Redesigning a minibinder for the IF5A protein of Phlebotomus

The starting design is a 64-residue minibinder that lays one strand alongside a strand of its target, a translation elongation factor IF5A C-terminal domain-containing protein from Phlebotomus. Every structure and binding outcome described here is computed, not measured.

The target sequence is: MTTFARRARISSLKVTDFVVLNNRPCRIVERYPNGHNKLFVAATDIFTGECTEQTIDVRERFDVPHVFTVHYKLVNISSEGTVTVLHRDGAVRTGLKLPDNALGEQIRKAFTECQEEGGLDVTVTQSMGEEHITSFGLWENDA

The starting binder is: MRELSYKELIEILERYEPSIAKRVKKYPEGEFVAYLEDNFLFLYKKSKGIPYPYEGMDLRFYRR

Predicted structure:
Amino acid sequence: MTTFARRARISSLKVTDFVVLNNRPCRIVERYPNGHNKLFVAATDIFTGECTEQTIDVRERFDVPHVFTVHYKLVNISSEGTVTVLHRDGAVRTGLKLPDNALGEQIRKAFTECQEEGGLDVTVTQSMGEEHITSFGLWENDA
Amino acid sequence: MRELSYKELIEILERYEPSIAKRVKKYPEGEFVAYLEDNFLFLYKKSKGIPYPYEGMDLRFYRR
Repeated sequence: MTTFARRARISSLKVTDFVVLNNRPCRIVERYPNGHNKLFVAATDIFTGECTEQTIDVRERFDVPHVFTVHYKLVNISSEGTVTVLHRDGAVRTGLKLPDNALGEQIRKAFTECQEEGGLDVTVTQSMGEEHITSFGLWENDA
Repeated sequence: MRELSYKELIEILERYEPSIAKRVKKYPEGEFVAYLEDNFLFLYKKSKGIPYPYEGMDLRFYRR
């Protein structure tokens, strides 16, 4: 699988589009003209939350990363924060880490407190060889 | 962690996850309790008056 979907001029990218900045997958959160042939661009790293702000020539080209989301059923959380998850196709996956932040704390609480018969769903976001759990919800199976 | 009003919750959900906003709107107001901590949204749904975890998301990933 290729790391990048395409290359694009910065002028063709809009708010909510993904862009590779400083070798990181980012989402554009703000852009506007800022001088002759210049765009102000603010973007946030989709995993770390680091914001970058730059003024960029409108003709400059950037890679657009692939960004994927996959749903898993949360099966187990180890004491070290390693999770075991189940894909809908039956594949079991180990080695994924619970986030060391407020989301991870709430996932652990939700997993303990979940009373829904189907259990807890976690969403894994993947881009540029990196992946993290980015959300949780109630697990729902297709009928 | 800041508790959100129903209005604030719907505004955030419509901005970041409209499908969840649509689902939440099907329930009476007061059925959900929502909190915002930094960039994380945590949503609880009441069962017999007791809130249980329903959804949690990192808003940095979702559309603005």

On the binder's second strand, Phe40, Phe42 and Tyr44 meet the target helix carrying Ala102, Leu103 and Gln106. On its third strand, Gly56 and Asp58 pair backbone to backbone with target Phe136 and Thr134. Its tail, the loop from residue 59 onward, reaches target Ile46, Gly49 and Thr16. Each variant changes the best binder so far, called the template, and is compared with it.

Binder Phe40 rests against target Asn101, Ala102 and Leu103, and Phe61 against target Ile46. Tyr52 grazes target Glu113, and Asp58 pairs with target Thr134. Would the Phe40Leu/Tyr52Arg/Asp58Asn/Phe61Val variant outcompete the template? No, it is predicted to lose by a wide margin, and it cannot be placed reliably on the target. Losing aromatic surface may matter, but no single change can be blamed.

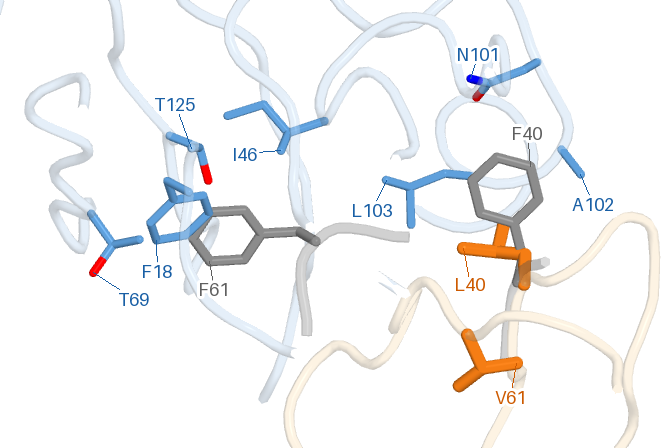
Phe61Val and Phe40Leu are laid onto the template's pose near target Ile46 and Leu103, with old side chains gray, new ones orange and target residues blue. In every panel, a dashed line is a polar contact in that particular model; the text counts only contacts that most of the models share.

Binder Pro53 sits against target Ala110, Glu55 skims target Phe136 and Gly137, Phe61 covers target Ile46, and Tyr62 hydrogen-bonds to target Ser135. Suppose Pro53Tyr/Glu55Phe/Phe61Gln/Tyr62Glu were present. Would this be a poorer binder? Yes, a much poorer one in the prediction. Its position is uncertain, so contacts cannot explain the loss.

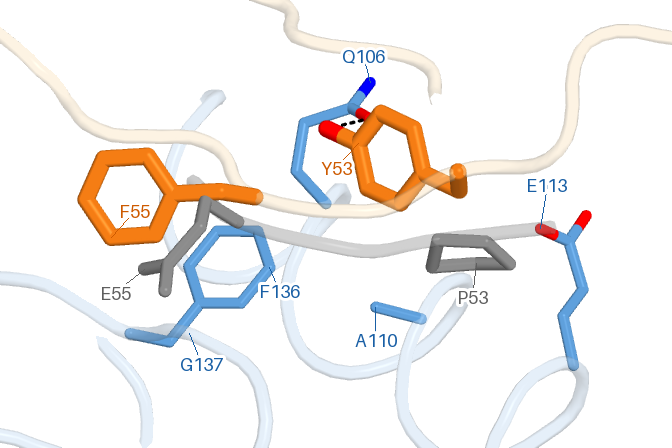
Pro53Tyr and Glu55Phe appear with target Ala110, Phe136 and Gly137.

Binder Phe42 nestles among target Ala102, Leu103, Gln106 and Phe136, while Glu55 lightly touches the target strand and Tyr62 bonds to its Ser135. Were the binder to carry Phe42Val/Glu55Asp/Tyr62Trp, how would it fare? It is expected to do far worse, with no dependable pose. Valine may be too short to fill the ring's place.

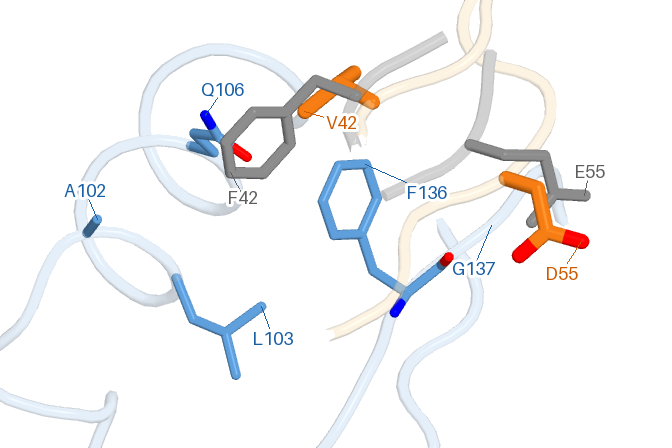
Phe42Val and Glu55Asp appear with target Leu103, Gln106 and Phe136.

Binder Met57 brushes target Leu103, Thr134 and Ser135, while Phe40 meets the target helix and Asp58 the target strand. Phe40Tyr/Met57Asp/Asp58Gln: keep or toss? Toss; predicted binding worsens sharply, and no clear placement emerges. A charge at position 57 could be costly so near a nonpolar leucine.

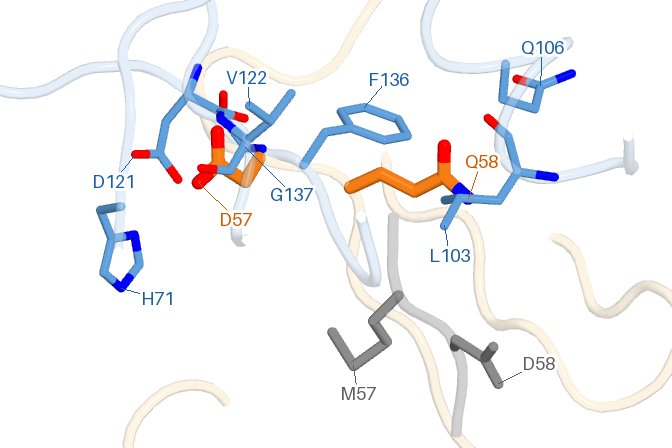
Asp58Gln and Met57Asp are laid onto the template's pose, with target Leu103, Gln106 and Phe136.

Binder Glu37 just reaches target Ala102, which Phe40 also contacts. Tyr44 hydrogen-bonds to target Gln106, and Phe61 lies on target Ile46. Would Glu37Arg/Phe40Tyr/Tyr44Asp/Phe61Asn outcompete the template? No, the modelled variant falls far behind and has no trustworthy pose. Trading rings for short polar groups at 44 and 61 may cost both reach and packing.

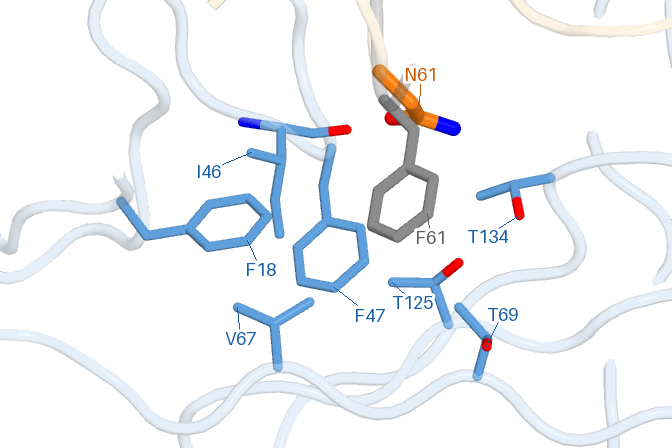
Phe61Asn is laid onto the template's pose near target Phe18, Ile46 and Thr125.

Binder Arg60 bonds to the backbone of target Thr48 and leans on target Gly49. Met57 touches the target only faintly, and Tyr62 bonds to target Ser135. Suppose the binder had Met57Gln/Arg60Trp/Tyr62Gly. Would it bind less well? Yes, far less well by prediction, and where it sits is unresolved. Glycine has no side chain to bond with and may loosen the tail.

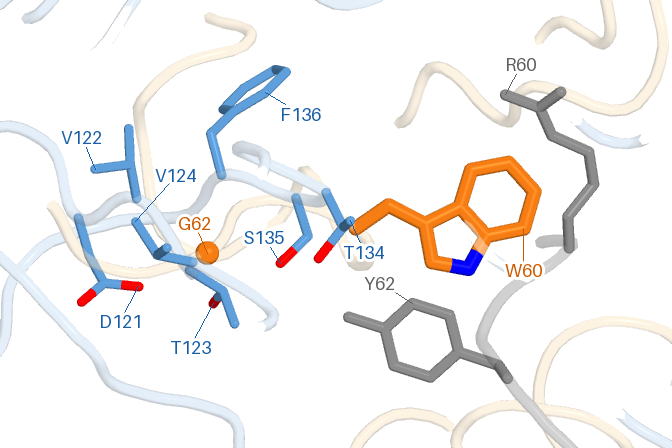
Arg60Trp and Tyr62Gly are laid onto the template's pose, with target Thr123, Thr134 and Ser135.

Binder Phe40 and Phe42 share target Ala102 and Leu103, while Phe61 contacts target Ile46. With Phe40Tyr/Phe42Gln/Phe61Leu, how would the binder compare with the template? It is computed to be much worse, without a reliable placement. Added polarity may suit that nonpolar helix patch poorly.

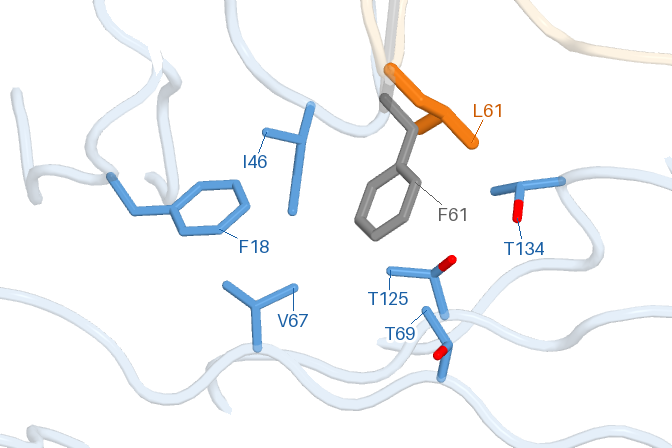
Phe61Leu is laid onto the template's pose near target Ile46, Val67 and Thr125.

Binder Tyr27 has no lasting target contact, whereas Asp58 pairs with target Thr134 and Phe61 meets target Ile46. Tyr27Lys/Asp58Asn/Phe61Val: keep or toss? Toss; predicted binding worsens. The pose is too uncertain to show why.

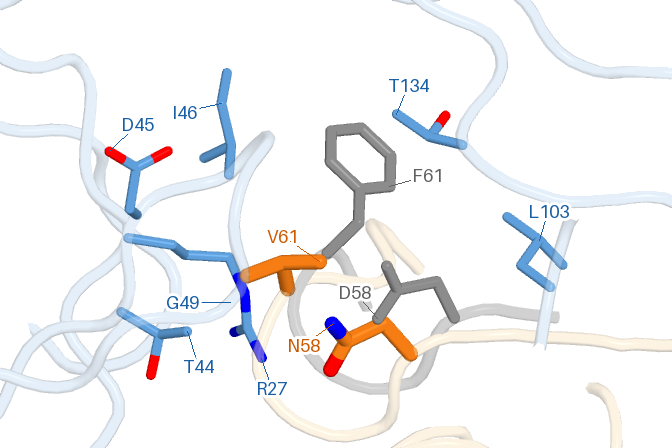
Phe61Val and Asp58Asn appear with target Arg27, Ile46 and Thr134.

Binder Tyr54 rests on target Leu138. Along the same target strand, Glu55 makes a glancing contact, Asp58 pairs backbones and Tyr62 forms a hydrogen bond. Would Tyr54Arg/Glu55Asp/Asp58Leu/Tyr62Phe outcompete the template? No, it is predicted to lose, with no settled pose. Removing the ring at 54 or the hydroxyl at 62 may contribute.

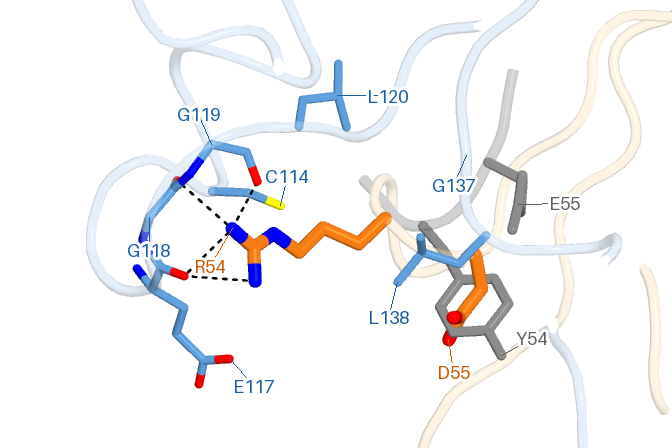
Tyr54Arg and Glu55Asp appear with target Glu117, Gly137 and Leu138.

Binder Tyr16 makes no steady contact, Tyr52 grazes target Glu113, Tyr54 lies on target Leu138, and Glu55 skims target Phe136 and Gly137. Suppose Tyr16Phe/Tyr52Arg/Tyr54Trp/Glu55His were present. Would this be a poorer binder? No, it is predicted to be a better one, and it becomes the template.

The pose shifts. Trp54 pairs backbones with target Leu138, packs against target Trp139 and Asp142, and hydrogen-bonds to the latter. His55 bonds to the backbone of target Phe136 and to target Trp139, against which it also rests. Binder Ile20 and Arg23 reach that tryptophan too, and Pro53 gains target Lys109. Phe16 and Arg52 add no contacts, so extended strand pairing and ring packing are the likeliest explanation, though no change is tested alone.

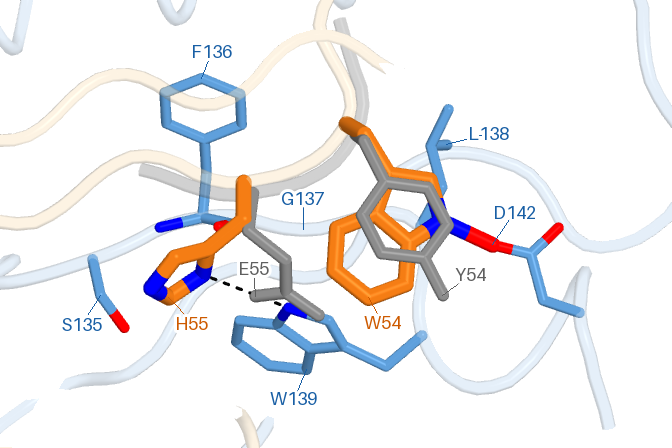
Tyr54Trp and Glu55His appear with target Phe136, Leu138, Trp139 and Asp142.

In this template, Arg15 has no regular partner, Phe61 still covers target Ile46, and Arg63 brushes target Val29. Were it to carry Arg15Glu/Phe61Ala/Arg63Pro, how would it fare? Better, according to the prediction, so these changes are carried forward too.

Ala61 tucks against target Thr125 and Thr134, Pro63 meets target Phe18, and Glu15 just reaches target Thr16. Asp58 now packs against target Thr134, while Arg60 contacts target Ile46 and bonds through its backbone to target Arg27. A small alanine and a rigid proline may together help the tail settle closer.

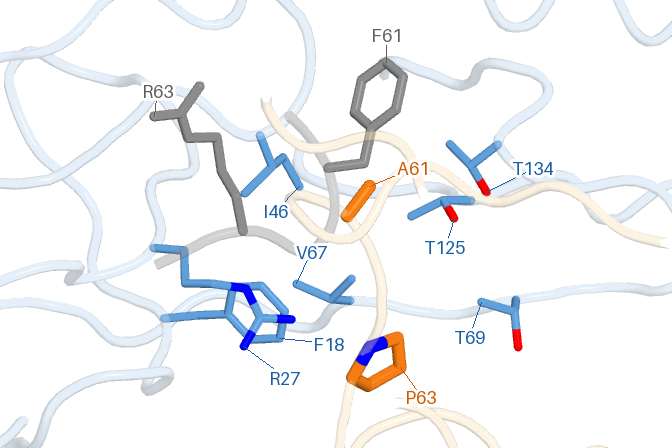
Phe61Ala and Arg63Pro appear with target Phe18, Ile46, Thr125 and Thr134.

Binder Phe40 covers the start of the target helix, Tyr44 bonds to target Gln106, and Pro53 fits among target Lys109, Ala110 and Phe136. Phe40Glu/Tyr44Leu/Pro53Ala: keep or toss? Toss; computed binding is far worse. Glu40 bonds to target Asn101 and the backbone of target Leu103, but Leu44 has no steady partner and Ala53 retains only target Phe136. The new hydrogen bonds apparently cannot repay what is lost along the helix.

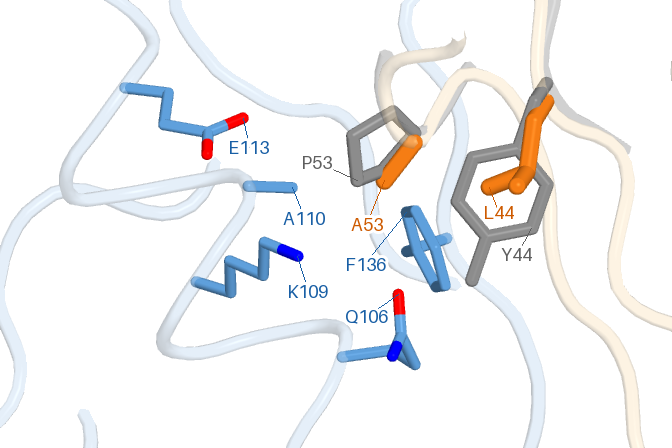
Pro53Ala and Tyr44Leu appear with target Gln106, Lys109, Ala110 and Phe136.

Binder Ile20 touches target Trp139, Phe42 lies on the target helix, and Asp58 pairs with target Thr134. Arg60 engages target Arg27, Ile46 and Gly49. Would Ile20Leu/Phe42Tyr/Asp58Gln/Arg60Tyr outcompete the template? No, it is expected to lose heavily.

Tyr42 keeps the helix contacts, and Gln58 adds bonds to the backbone of target Ile46 and Phe47. However, Leu20 leaves the tryptophan, Tyr60 trades the arginine's contacts for packing against target Arg27 and Val29, and Phe40 loses target Asn101 and Ala102. These scattered losses may outweigh the gains.

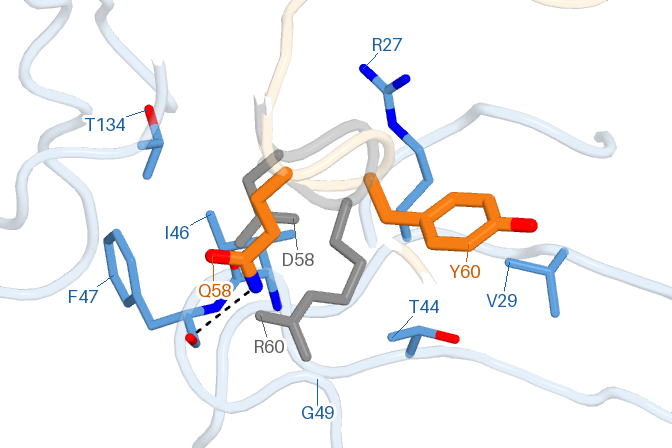
Arg60Tyr and Asp58Gln appear with target Arg27, Val29, Ile46 and Phe47.

Binder Lys45 has no persistent contact, and Asp58 pairs with and rests on target Thr134. Tyr62 lies against target Thr134 and Ser135, bonding to that serine and, through its backbone, to target Arg27. Suppose Lys45Arg/Asp58Asn/Tyr62Met were present. Would binding suffer? No, it is predicted to improve, and this variant becomes the template.

Asn58 keeps the aspartate's contacts and adds a bond to the backbone of target Ile46. An amide can donate a hydrogen bond where a charged aspartate cannot, which may help, although the change is not isolated. Met62 keeps the backbone bond and still touches the serine, while Arg45 finds no steady partner.

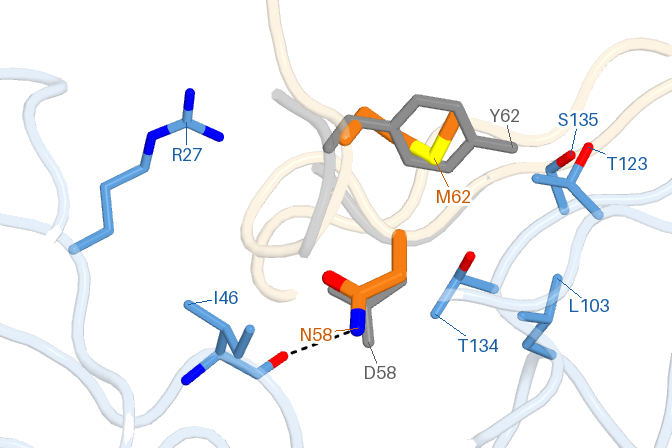
Tyr62Met and Asp58Asn appear with target Arg27, Ile46, Thr134 and Ser135.

Binder Leu59 bonds through its backbone to target Arg27. Ala61 sits among target Ile46, Thr125 and Thr134, with a backbone bond to target Thr125, and Arg64 bonds to target Thr16. Were the binder to carry Leu59Asp/Ala61His/Arg64Ser, how would it fare? Far worse, as modelled. The pose moves, Asp59 and Ser64 hold no steady contact, and His61 lies against target Val29. Arg60 also loses its bond to target Arg27 and its packing against target Ile46. Histidine may not fit where alanine sits, though the other changes could also dislodge the tail.

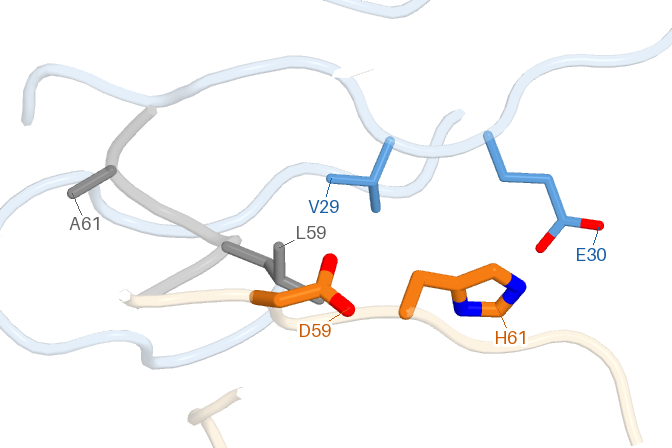
Ala61His and Leu59Asp appear with target Val29 and Glu30, with the template laid onto the variant's pose.

Binder Phe40 contacts target Asn101 and Leu103, Trp54 pairs with and rests on target Leu138, and Asn58 links target Ile46 and Thr134. Phe40Tyr/Trp54Phe/Asn58Arg: keep or toss? Toss; predicted binding drops steeply. In a shifted pose, Tyr40 bonds to target Asn101, and Phe54 keeps its backbone pairing but loses the packing. Arg58 reaches target Phe47 and Gly49 and no longer pairs with target Thr134. Loosening both ends of the paired strand probably costs more than a new salt bridge from binder Arg52 to target Glu117 returns.

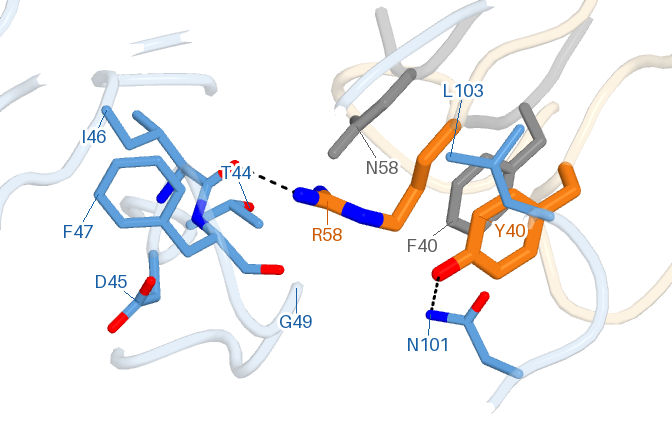
Asn58Arg and Phe40Tyr appear with target Phe47, Gly49, Asn101 and Leu103.

The best design overall combines Tyr16Phe/Tyr52Arg/Tyr54Trp/Glu55His, Arg15Glu/Phe61Ala/Arg63Pro and Lys45Arg/Asp58Asn/Tyr62Met. It is predicted to bind far better than the start, with a confidently modelled interface.

Its sequence is: MRELSYKELIEILEEFEPSIAKRVKKYPEGEFVAYLEDNFLFLYRKSKGIPRPWHGMNLRAMPR

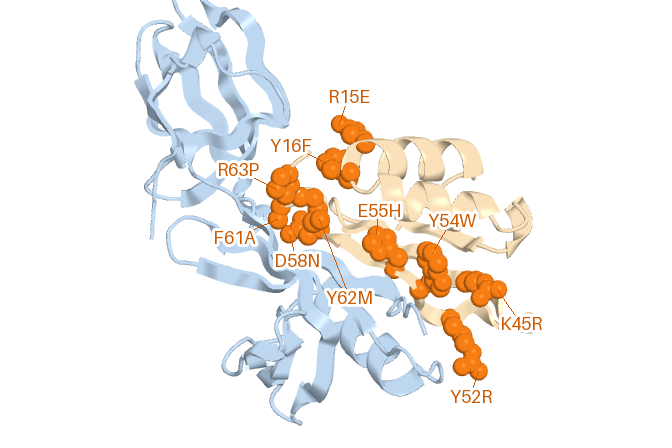
The whole final complex shows the target in pale blue and the binder in pale orange, with side chains that differ from the start as orange spheres.

What does this target want from a binder? Along its helix, the predictions favor nonpolar rings at binder positions 40 and 42 over target Leu103, a tyrosine at 44 to bond with target Gln106, and a proline at 53 against target Lys109 and Ala110. Along its strand, they favor backbone pairing from binder positions 54, 56 and 58 to target Leu138, Phe136 and Thr134, supported by a large ring at 54, histidine at 55 and a short amide at 58. In the tail they favor Arg60 against target Ile46, a small Ala61 beside target Thr125, and Pro63 against target Val67 and Thr69, with backbone bonds from positions 59, 60 and 62 to target Arg27.

The predictions disfavor variants that shrink or add polarity to the rings at 40 and 42, put long side chains at 58, replace Arg60 with an aromatic residue, or enlarge Ala61. Because changes always come in groups, these preferences are inferences: Tyr52Arg and Asp58Asn each appear in both losing and winning variants. Overall, the predictions favor new contacts that leave the helix packing, strand pairing and tail anchoring largely intact.